A single lysine stood at the hub of the site on the target, a bacterial OmpH family outer membrane protein: from its place on a helix, it met every CDR loop of the starting nanobody. Every structure and every effect on binding described here was computed, not measured.

Target sequence: MKKLLYFMISLLICSTLSANEIGFIDTELVFQKAKFVQKFRENFSEKEKEFNKLIEKKSKKIEEAIAKKKPEEDIRKMVSKRDEELEPKKQELMQYEMSFRQNFLLNITSTAKKVAEELGIDMVIDKQIVYFGGFDLTDLVIERLNK

Starting nanobody: QVQLVESGGGLVQAGGSLRLSCAASGRTFNIQAMGWYRQAPGKQRELVAAITSQGSTVYGDFVKGRFTISRGNAKNTVYLQMNSLSVEDTAVYYCAAASRFSAVGGYQGPEEYDYWGQGTQVTVSS

Modelled complex:
């Protein structure tokens, strides 16, 4: 009876000593160093500059109306019309940025899975929840994303 | 040109609440977002909360649901309701306004804001 119990406990201890390999990724560092993120930032920065120039262009009439001391109600109507005209482009930019965030997550997840499989790592978590241990996959993921 | 005036700061005991207000005046028709930053001695300014002209909000990680940003009916005033205050919340709180559209930064960095108030001191005693 006791010998069988010790054998069963020994089997359980052995399996826990073969604990799963866990990797981690510093997602913030990947976001900073991945080339496709840098290309997105450059492209999106130009789109933001163009949009802000459009805001300035459509605001000229409002600035002129203020300088001519037009009634405040007229100014508010001009602002409302400008904002209505700008709204489609603003929505387009916001959707573009949001889609990129989703694509970034998908690219990291797919790349991390491949790196983990190549290294025999069973699980990958974000560095933000790591207190100690695990294998740092961050540089490998960045290298793979940058091709 | 936009002017920002904060009010509502002061001394409060730990666990207490304060409501900060910020009124914008001047050329407010270009304001795209308003927000609150804080700066403790020897530290950099950090985001507390921001709200866009369309009502979207973002909060600093340390807020943890304790603070709420809102806009007044005229949309030129923002409020920061601060609950469950602790000594670590002691700082000068600054109102900020952005006149440019920014989606990439999401109004989280101080460099995205063009106008700043004078600041109001919030002191939390134990």
């Amino acid at each position: 009876m006791k010998k069988l119990l010790y054998f069963m406990i020994s089997l359980l201890i052995c399996s826990t000593l073969s604990a799963n390999e866990i990797g981690f990724i510093d997602t913030e560092l990947v976001f900073q160093k991945a080339k496709f993120v840098q290309k997105f930032r450059e492209n999106f920065s130009e789109k933001e500059k163009e949009f802000n120039k459009l805001i300035e262009k459509k605001s000229k009439k409002i600035e002129e109306a203020i300088a001519k001391k037009k009634p405040e109600e007229d100014i508010r109507k001009m602002v409302s019309k400008r904002d209505e005209e700008l709204e489609p482009k603003k929505q387009e930019l916001m959707q573009y940025e949001m889609s990129f965030r989703q694509n970034f997550l998908l690219n990291i997840t797919s790349t991390a899975k491949k790196v983990a499989e190549e290294l025999g790592i069973d699980m990958v978590i974000d560095k933000q929840i790591v207190y100690f241990g695990g294998f740092d996959l961050t540089d490998l993921v960045i290298e793979r994303l940058n091709k | 040109q936009v002017q920002l005036v904060e009010s509502g700061g002061g001394l409060v005991q730990a666990g207490g609440s304060l409501r900060l207000s910020c009124a914008a005046s001047g050329r407010t028709f270009n304001i795209q977002a308003m927000g609150w930053y804080r700066q403790a001695p020897g530290k950099q300014r950090e985001l507390v909360a921001a709200i866009t002209s369309q009502g979207s909000t973002v909060y600093g990680d340390f807020v943890k649901g304790r603070f709420t940003i809102s806009r007044g009916n005229a949309k030129n005033t923002v409020y920061l309701q601060m609950n469950s205050l602790s000594v670590e919340d002691t700082a000068v709180y600054y109102c900020a306004a952005a006149s440019r559209f920014s989606a990439v930064g999401g109004y989280q960095g101080p460099e995205e804001y063009d106008y700043w108030g004078q600041g109001t001191q919030v002191t939390v005693s134990s």

Residues are numbered sequentially along each chain, not by an antibody scheme. The lysine, target K90, formed a hydrogen bond with binder Q32 and lay against binder Q54 and F101. In CDR1, F29 rested on a largely aliphatic target patch around I62, I66 and V79. In CDR3, F101 also met target F51, L93 and M94, while A103 and V104 lay against target F44.

The first step combined R27→M in CDR1 with R100→S in CDR3, and the variant was predicted to bind worse. Binder R27 had formed a salt bridge with target E63, whereas R100 had only grazed target N52. Methionine cannot make that ion pair, but the variant could not be placed reliably, and neither replacement could be singled out. The starting design was kept.

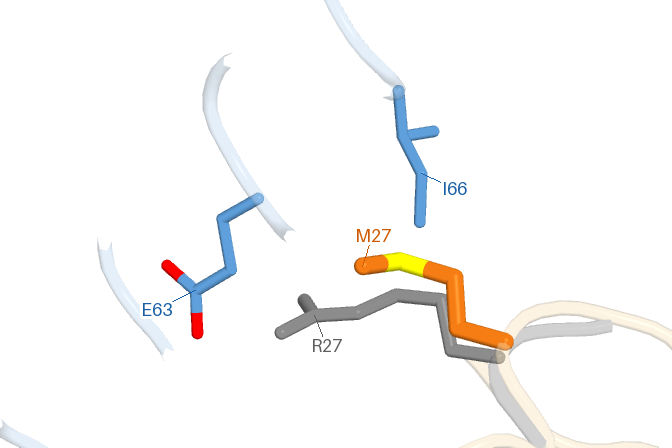
R27→M near target E63 and I66, with the variant laid onto the earlier design's pose, the old side chain in gray, the new one in orange and target residues in blue. In every panel, a dashed line is a polar contact in that particular model; the text follows the consensus of the predictions, so the two can differ.

F29→V, R100→M and F101→D, made together, also came out behind in the prediction. No dependable complex emerged. Valine offers the aliphatic patch less surface than phenylalanine, and aspartate would bring a charge among target F51, L93 and M94, so the loss of either ring was a plausible cause.

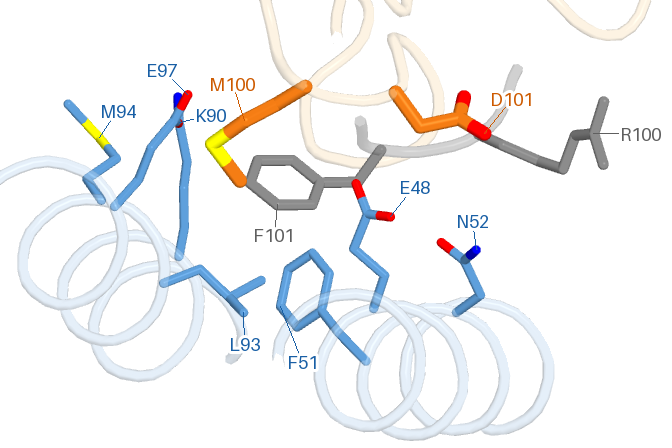
F101→D and R100→M, with target residues including F51, N52, K90, L93 and M94.

With V104→L alone, predicted affinity increased greatly. Like valine, the leucine lay against target F44 and made a backbone hydrogen bond to target E48, but it also reached target R41. An arginine has a hydrocarbon stem beneath its charged tip, and the longer side chain probably buried more of this nonpolar surface. This variant became the best design so far.

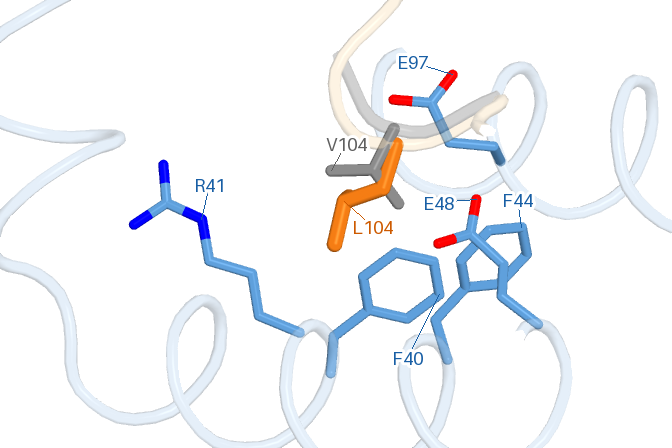
V104→L among target F40, R41, F44, E48 and E97.

The next step paired S99→L with L104→M and left predicted binding about the same. Binder position 99 made no lasting contact in either form. The flexible methionine kept target R41 and F44 and spread to F31, F40 and E97, but the backbone bond to E48 disappeared. Wider contact brought no net benefit in this pairing, and neither replacement was kept.

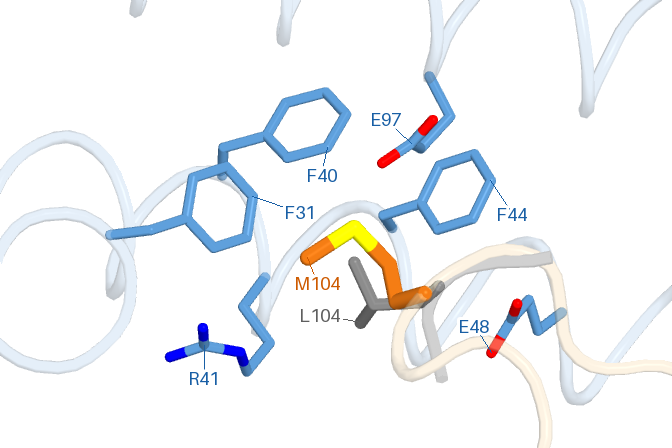
L104→M with target F31, F40, R41, F44, E48 and E97.

The predicted effect of F101→Y, A103→L and E111→D, all in CDR3, was negative. Tyrosine retained target F51, K90 and L93 but gave up E48 and M94, and binder Q32 lost its bond to K90. Binder L103 now reached target M94 and E97, while position 111 stayed out of steady contact. The added hydroxyl may have suited the nonpolar surroundings poorly, or the leucine may have crowded the ring.

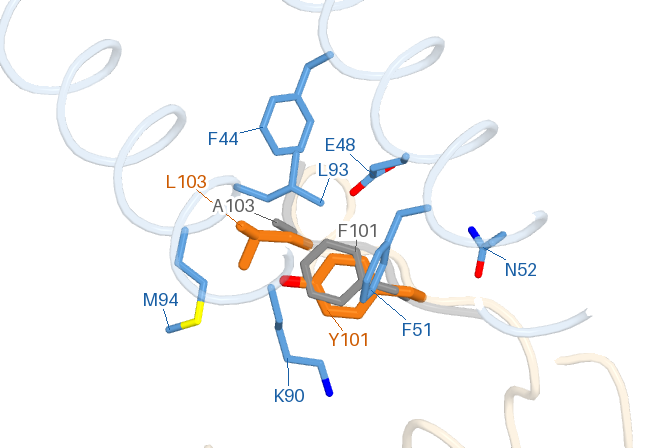
F101→Y and A103→L, with target residues including F44, F51, K90, L93 and M94.

S102→Y, tried alone in CDR3, was predicted to bind worse than the best design so far. Tyrosine only brushed target E48, as serine had. Binder L104 gained contact with target E97, but the neighbouring F101 lost E48 and M94. In this setting, the larger residue seemed to disturb the loop without finding a firm contact of its own.

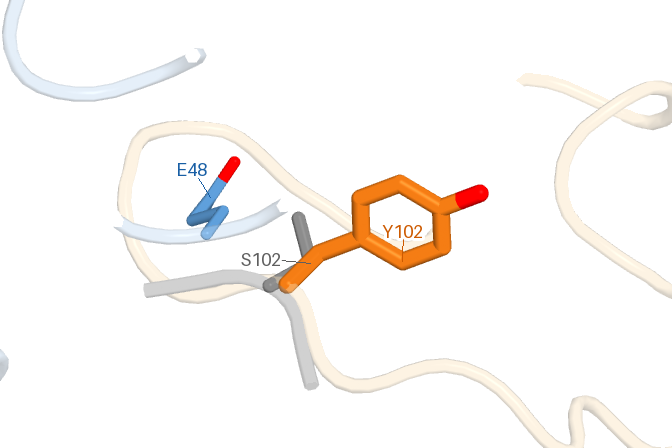
S102→Y beside target E48.

Predicted affinity decreased with R27→Y and L104→Q. The salt bridge to target E63 gave way to a glancing contact between the tyrosine and target I66. Glutamine preserved the leucine's contacts with target R41, F44 and E48, although it placed a polar amide against largely nonpolar surface. Either the lost ion pair or the cost of stripping water from that amide could have been responsible.

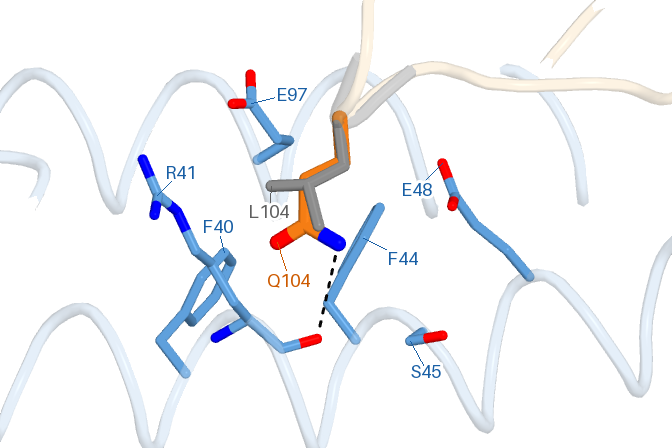
L104→Q with target F40, R41, F44, S45, E48 and E97.

A variant carrying R27→Y, F29→W and R100→G came out far behind in the prediction. Its position on the target was uncertain, so contacts could not explain the result. Tryptophan may have been too bulky for the place F29 had occupied on target I62, I66 and V79. Glycine may also have loosened CDR3, and the charge at binder position 27 was again missing.

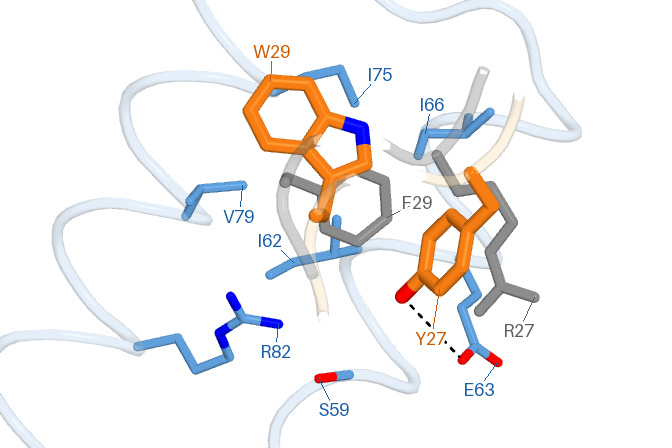
F29→W and R27→Y, with target residues including I62, E63, I66, V79 and R82.

For F29→H with S102→D, the predicted effect was strongly negative. Histidine kept target I62 and V79 and added a hydrogen bond to E63, but lost I66. The aspartate put a negative charge close to target E48, and binder F101 lost its contact with that residue. Poorer hydrophobic cover and repulsion between carboxylates were both likely costs.

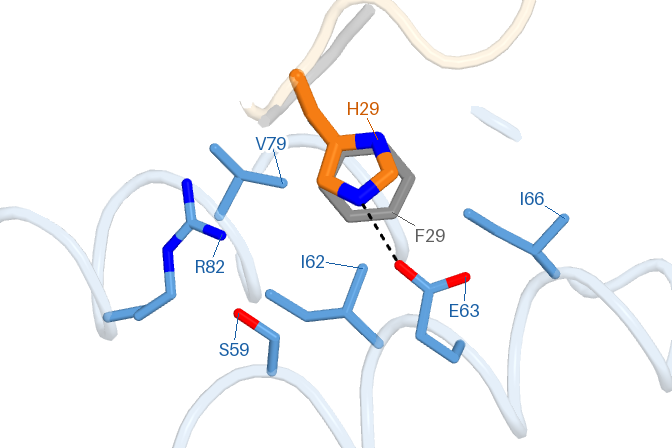
F29→H with target S59, I62, E63, I66, V79 and R82.

The single replacement F101→I was predicted to bind far worse. The phenyl ring had lain among target E48, F51, K90, L93 and M94, and without it the nanobody had no well-defined placement. Isoleucine is also hydrophobic, so this position appeared to depend on the reach and flat shape of the ring as well as on its nonpolar character.

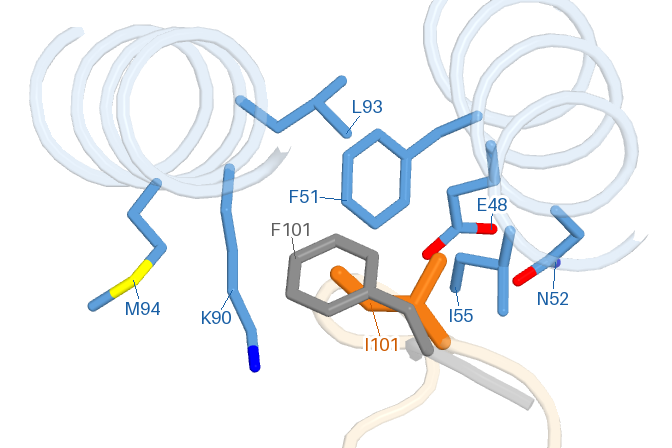
F101→I, with target residues including F51, I55, K90, L93 and M94.

S53→D in CDR2 and R100→K in CDR3 together came out ahead in the prediction. Serine had scarcely reached target K90, whereas aspartate formed a salt bridge with it. The new binder lysine grazed target N52 much as arginine had. Elsewhere, binder Q54 gained a hydrogen bond to target Q91, and binder L104 gained contact with target F40. The ion pair was the most evident explanation, although it was not tested alone. Both replacements joined L104 in the best design so far.

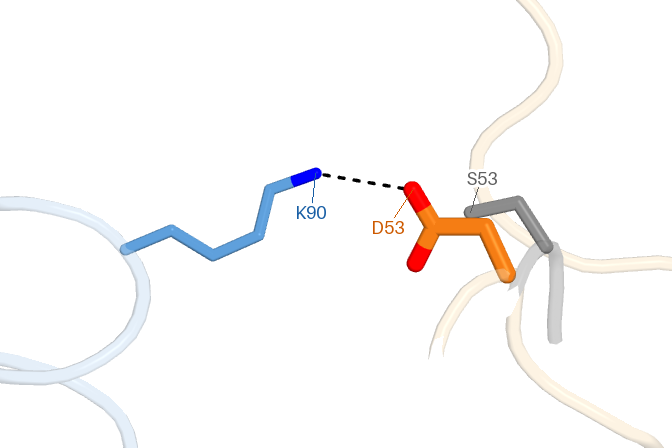
S53→D beside target K90.

When D53→Q was combined with Q54→R, predicted affinity decreased. Binder Q53 formed a hydrogen bond with target D83, and R54 a salt bridge with target E87. These replaced the bridge to K90 and the contacts that Q54 had made with K90, Q91 and M94. Polar partners were apparently not interchangeable, and the prediction favored the arrangement centred on the lysine.

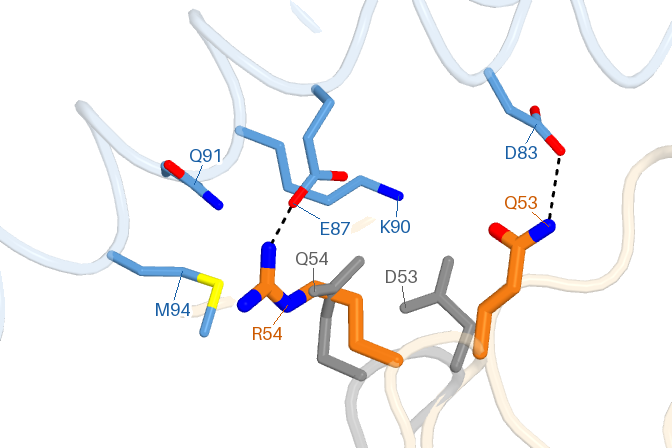
Q54→R and D53→Q with target D83, E87, K90, Q91 and M94.

The step comprising F29→L, D53→E and F101→Y had a large negative predicted effect. No trustworthy placement was obtained, leaving the cause unresolved. Each replacement was chemically conservative, but together they altered the side chains facing the target's aliphatic patch, its K90 and the surface around its F51, perhaps leaving no loop undisturbed to hold the others in place.

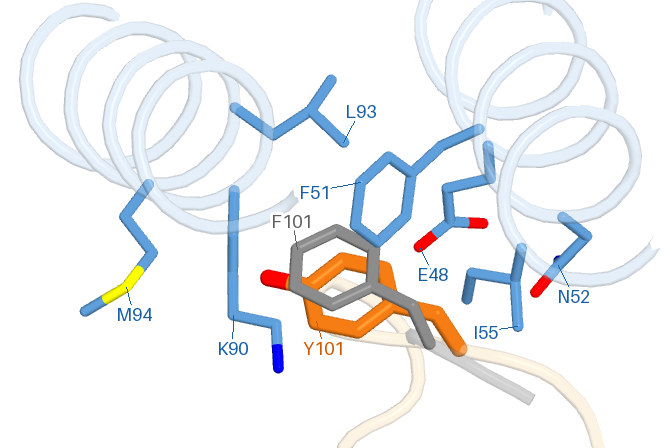
F101→Y, with target residues including F51, N52, K90, L93 and M94.

With R27→Q, D53→P and L104→S, the nanobody was predicted to bind far worse. Binder position 27 made only marginal contact before and after. Proline removed the bridge to target K90, and the adjacent Q54 lost K90 and Q91. Serine kept target F44 and added a hydrogen bond to E48, but lost F40, R41 and a backbone bond to target R101. The losses in CDR2 and CDR3 could each have contributed.

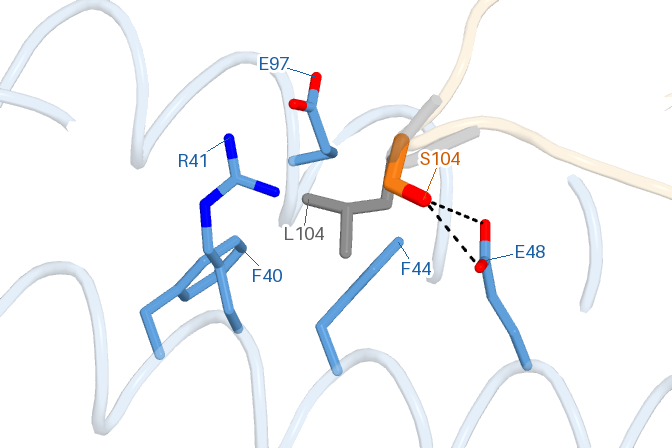
L104→S with target F40, R41, F44, E48 and E97.

N30→S, Q54→S and L104→M came out behind in the prediction. Binder N30 had made hydrogen bonds to target S59 and R82, and Q54 to target Q91, none of which the shorter serines maintained. Methionine again spread to target F31 and E97. Since it had been tolerated in an earlier combination, the shortened polar side chains were the likelier cause.

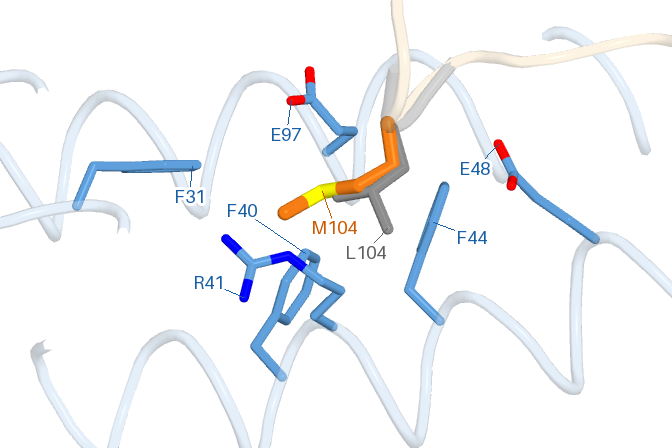
L104→M among target F31, F40, R41, F44, E48 and E97.

Predicted affinity increased with V58→I, S102→Y and E112→K, and this variant became the best design so far. This time binder Y102 settled against target E48, while positions 58 and 112 had no persistent target contact. Binder F101 exchanged target E48 for F44, and L104 left target F40 and R41 while gaining a backbone bond to E97. Because S102→Y alone had been unfavorable, its effect probably depended on its companions or on the D53 and K100 now present. The contacts did not reveal which.

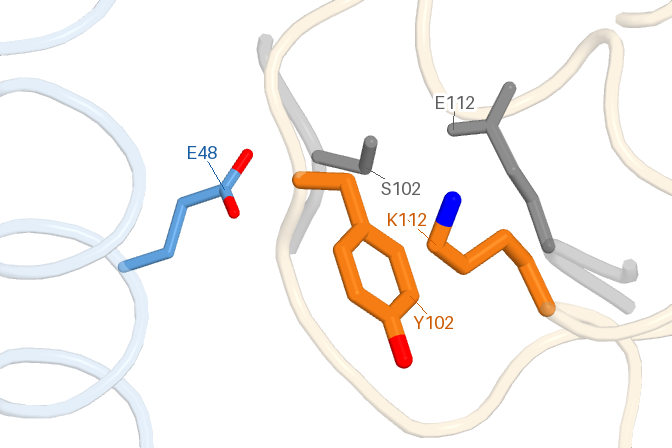
S102→Y and E112→K, shown with target E48.

Y102→H, made alone on that design, was predicted to bind worse. Histidine only skimmed target E48, where tyrosine had lain against it. The larger ring presumably covered the glutamate side chain better in this arrangement of the loop, and tyrosine was retained.

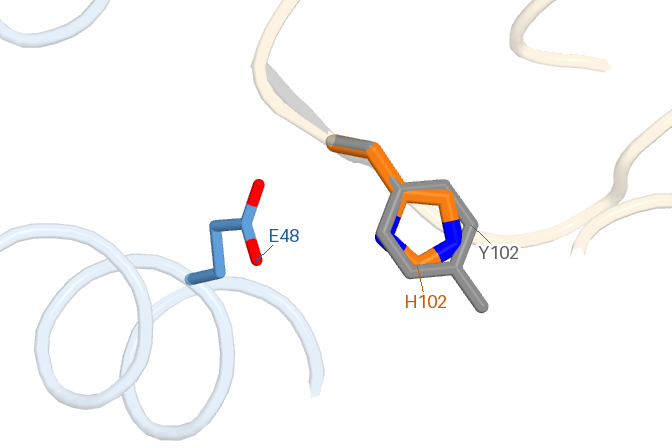
Y102→H beside target E48.

The best design overall carried S53→D, V58→I, R100→K, S102→Y, V104→L and E112→K. It was predicted to bind far better than the starting nanobody, and its interface was modelled with confidence.

Final nanobody: QVQLVESGGGLVQAGGSLRLSCAASGRTFNIQAMGWYRQAPGKQRELVAAITDQGSTIYGDFVKGRFTISRGNAKNTVYLQMNSLSVEDTAVYYCAAASKFYALGGYQGPEKYDYWGQGTQVTVSS

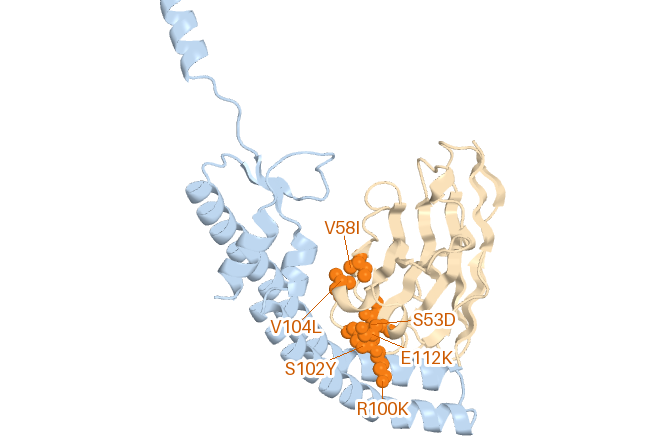
The whole final complex, with the target in pale blue, the binder in pale orange and the side chains that differ from the start as orange spheres.

Against this target, the predictions favored hydrophobic anchors with well-placed polar groups around them. The clearest anchor was binder F101, set among target F51, K90, L93 and M94, where isoleucine was no substitute. Binder F29 covered target I62, I66 and V79, and every variant that changed it fell behind, although always with other replacements present. At binder position 104, leucine was strongly preferred to valine, methionine appeared tolerable, and polar residues occurred only in losing combinations. The leucine's side-chain contacts did not persist in the final model, however, so the reason for that preference remained uncertain.

Around target K90, the favored arrangement was an aspartate at binder position 53, supported by glutamines at 32 and 54. In CDR1, the preferred designs kept R27 near target E63 and N30 within bonding reach of target S59 and R82. Tyrosine at binder position 102 was favored only in the later background. The predictions argued against removing the anchoring rings, shortening the hydrogen-bonding side chains, placing an acid beside target E48, and giving up the interactions around K90 for other polar contacts.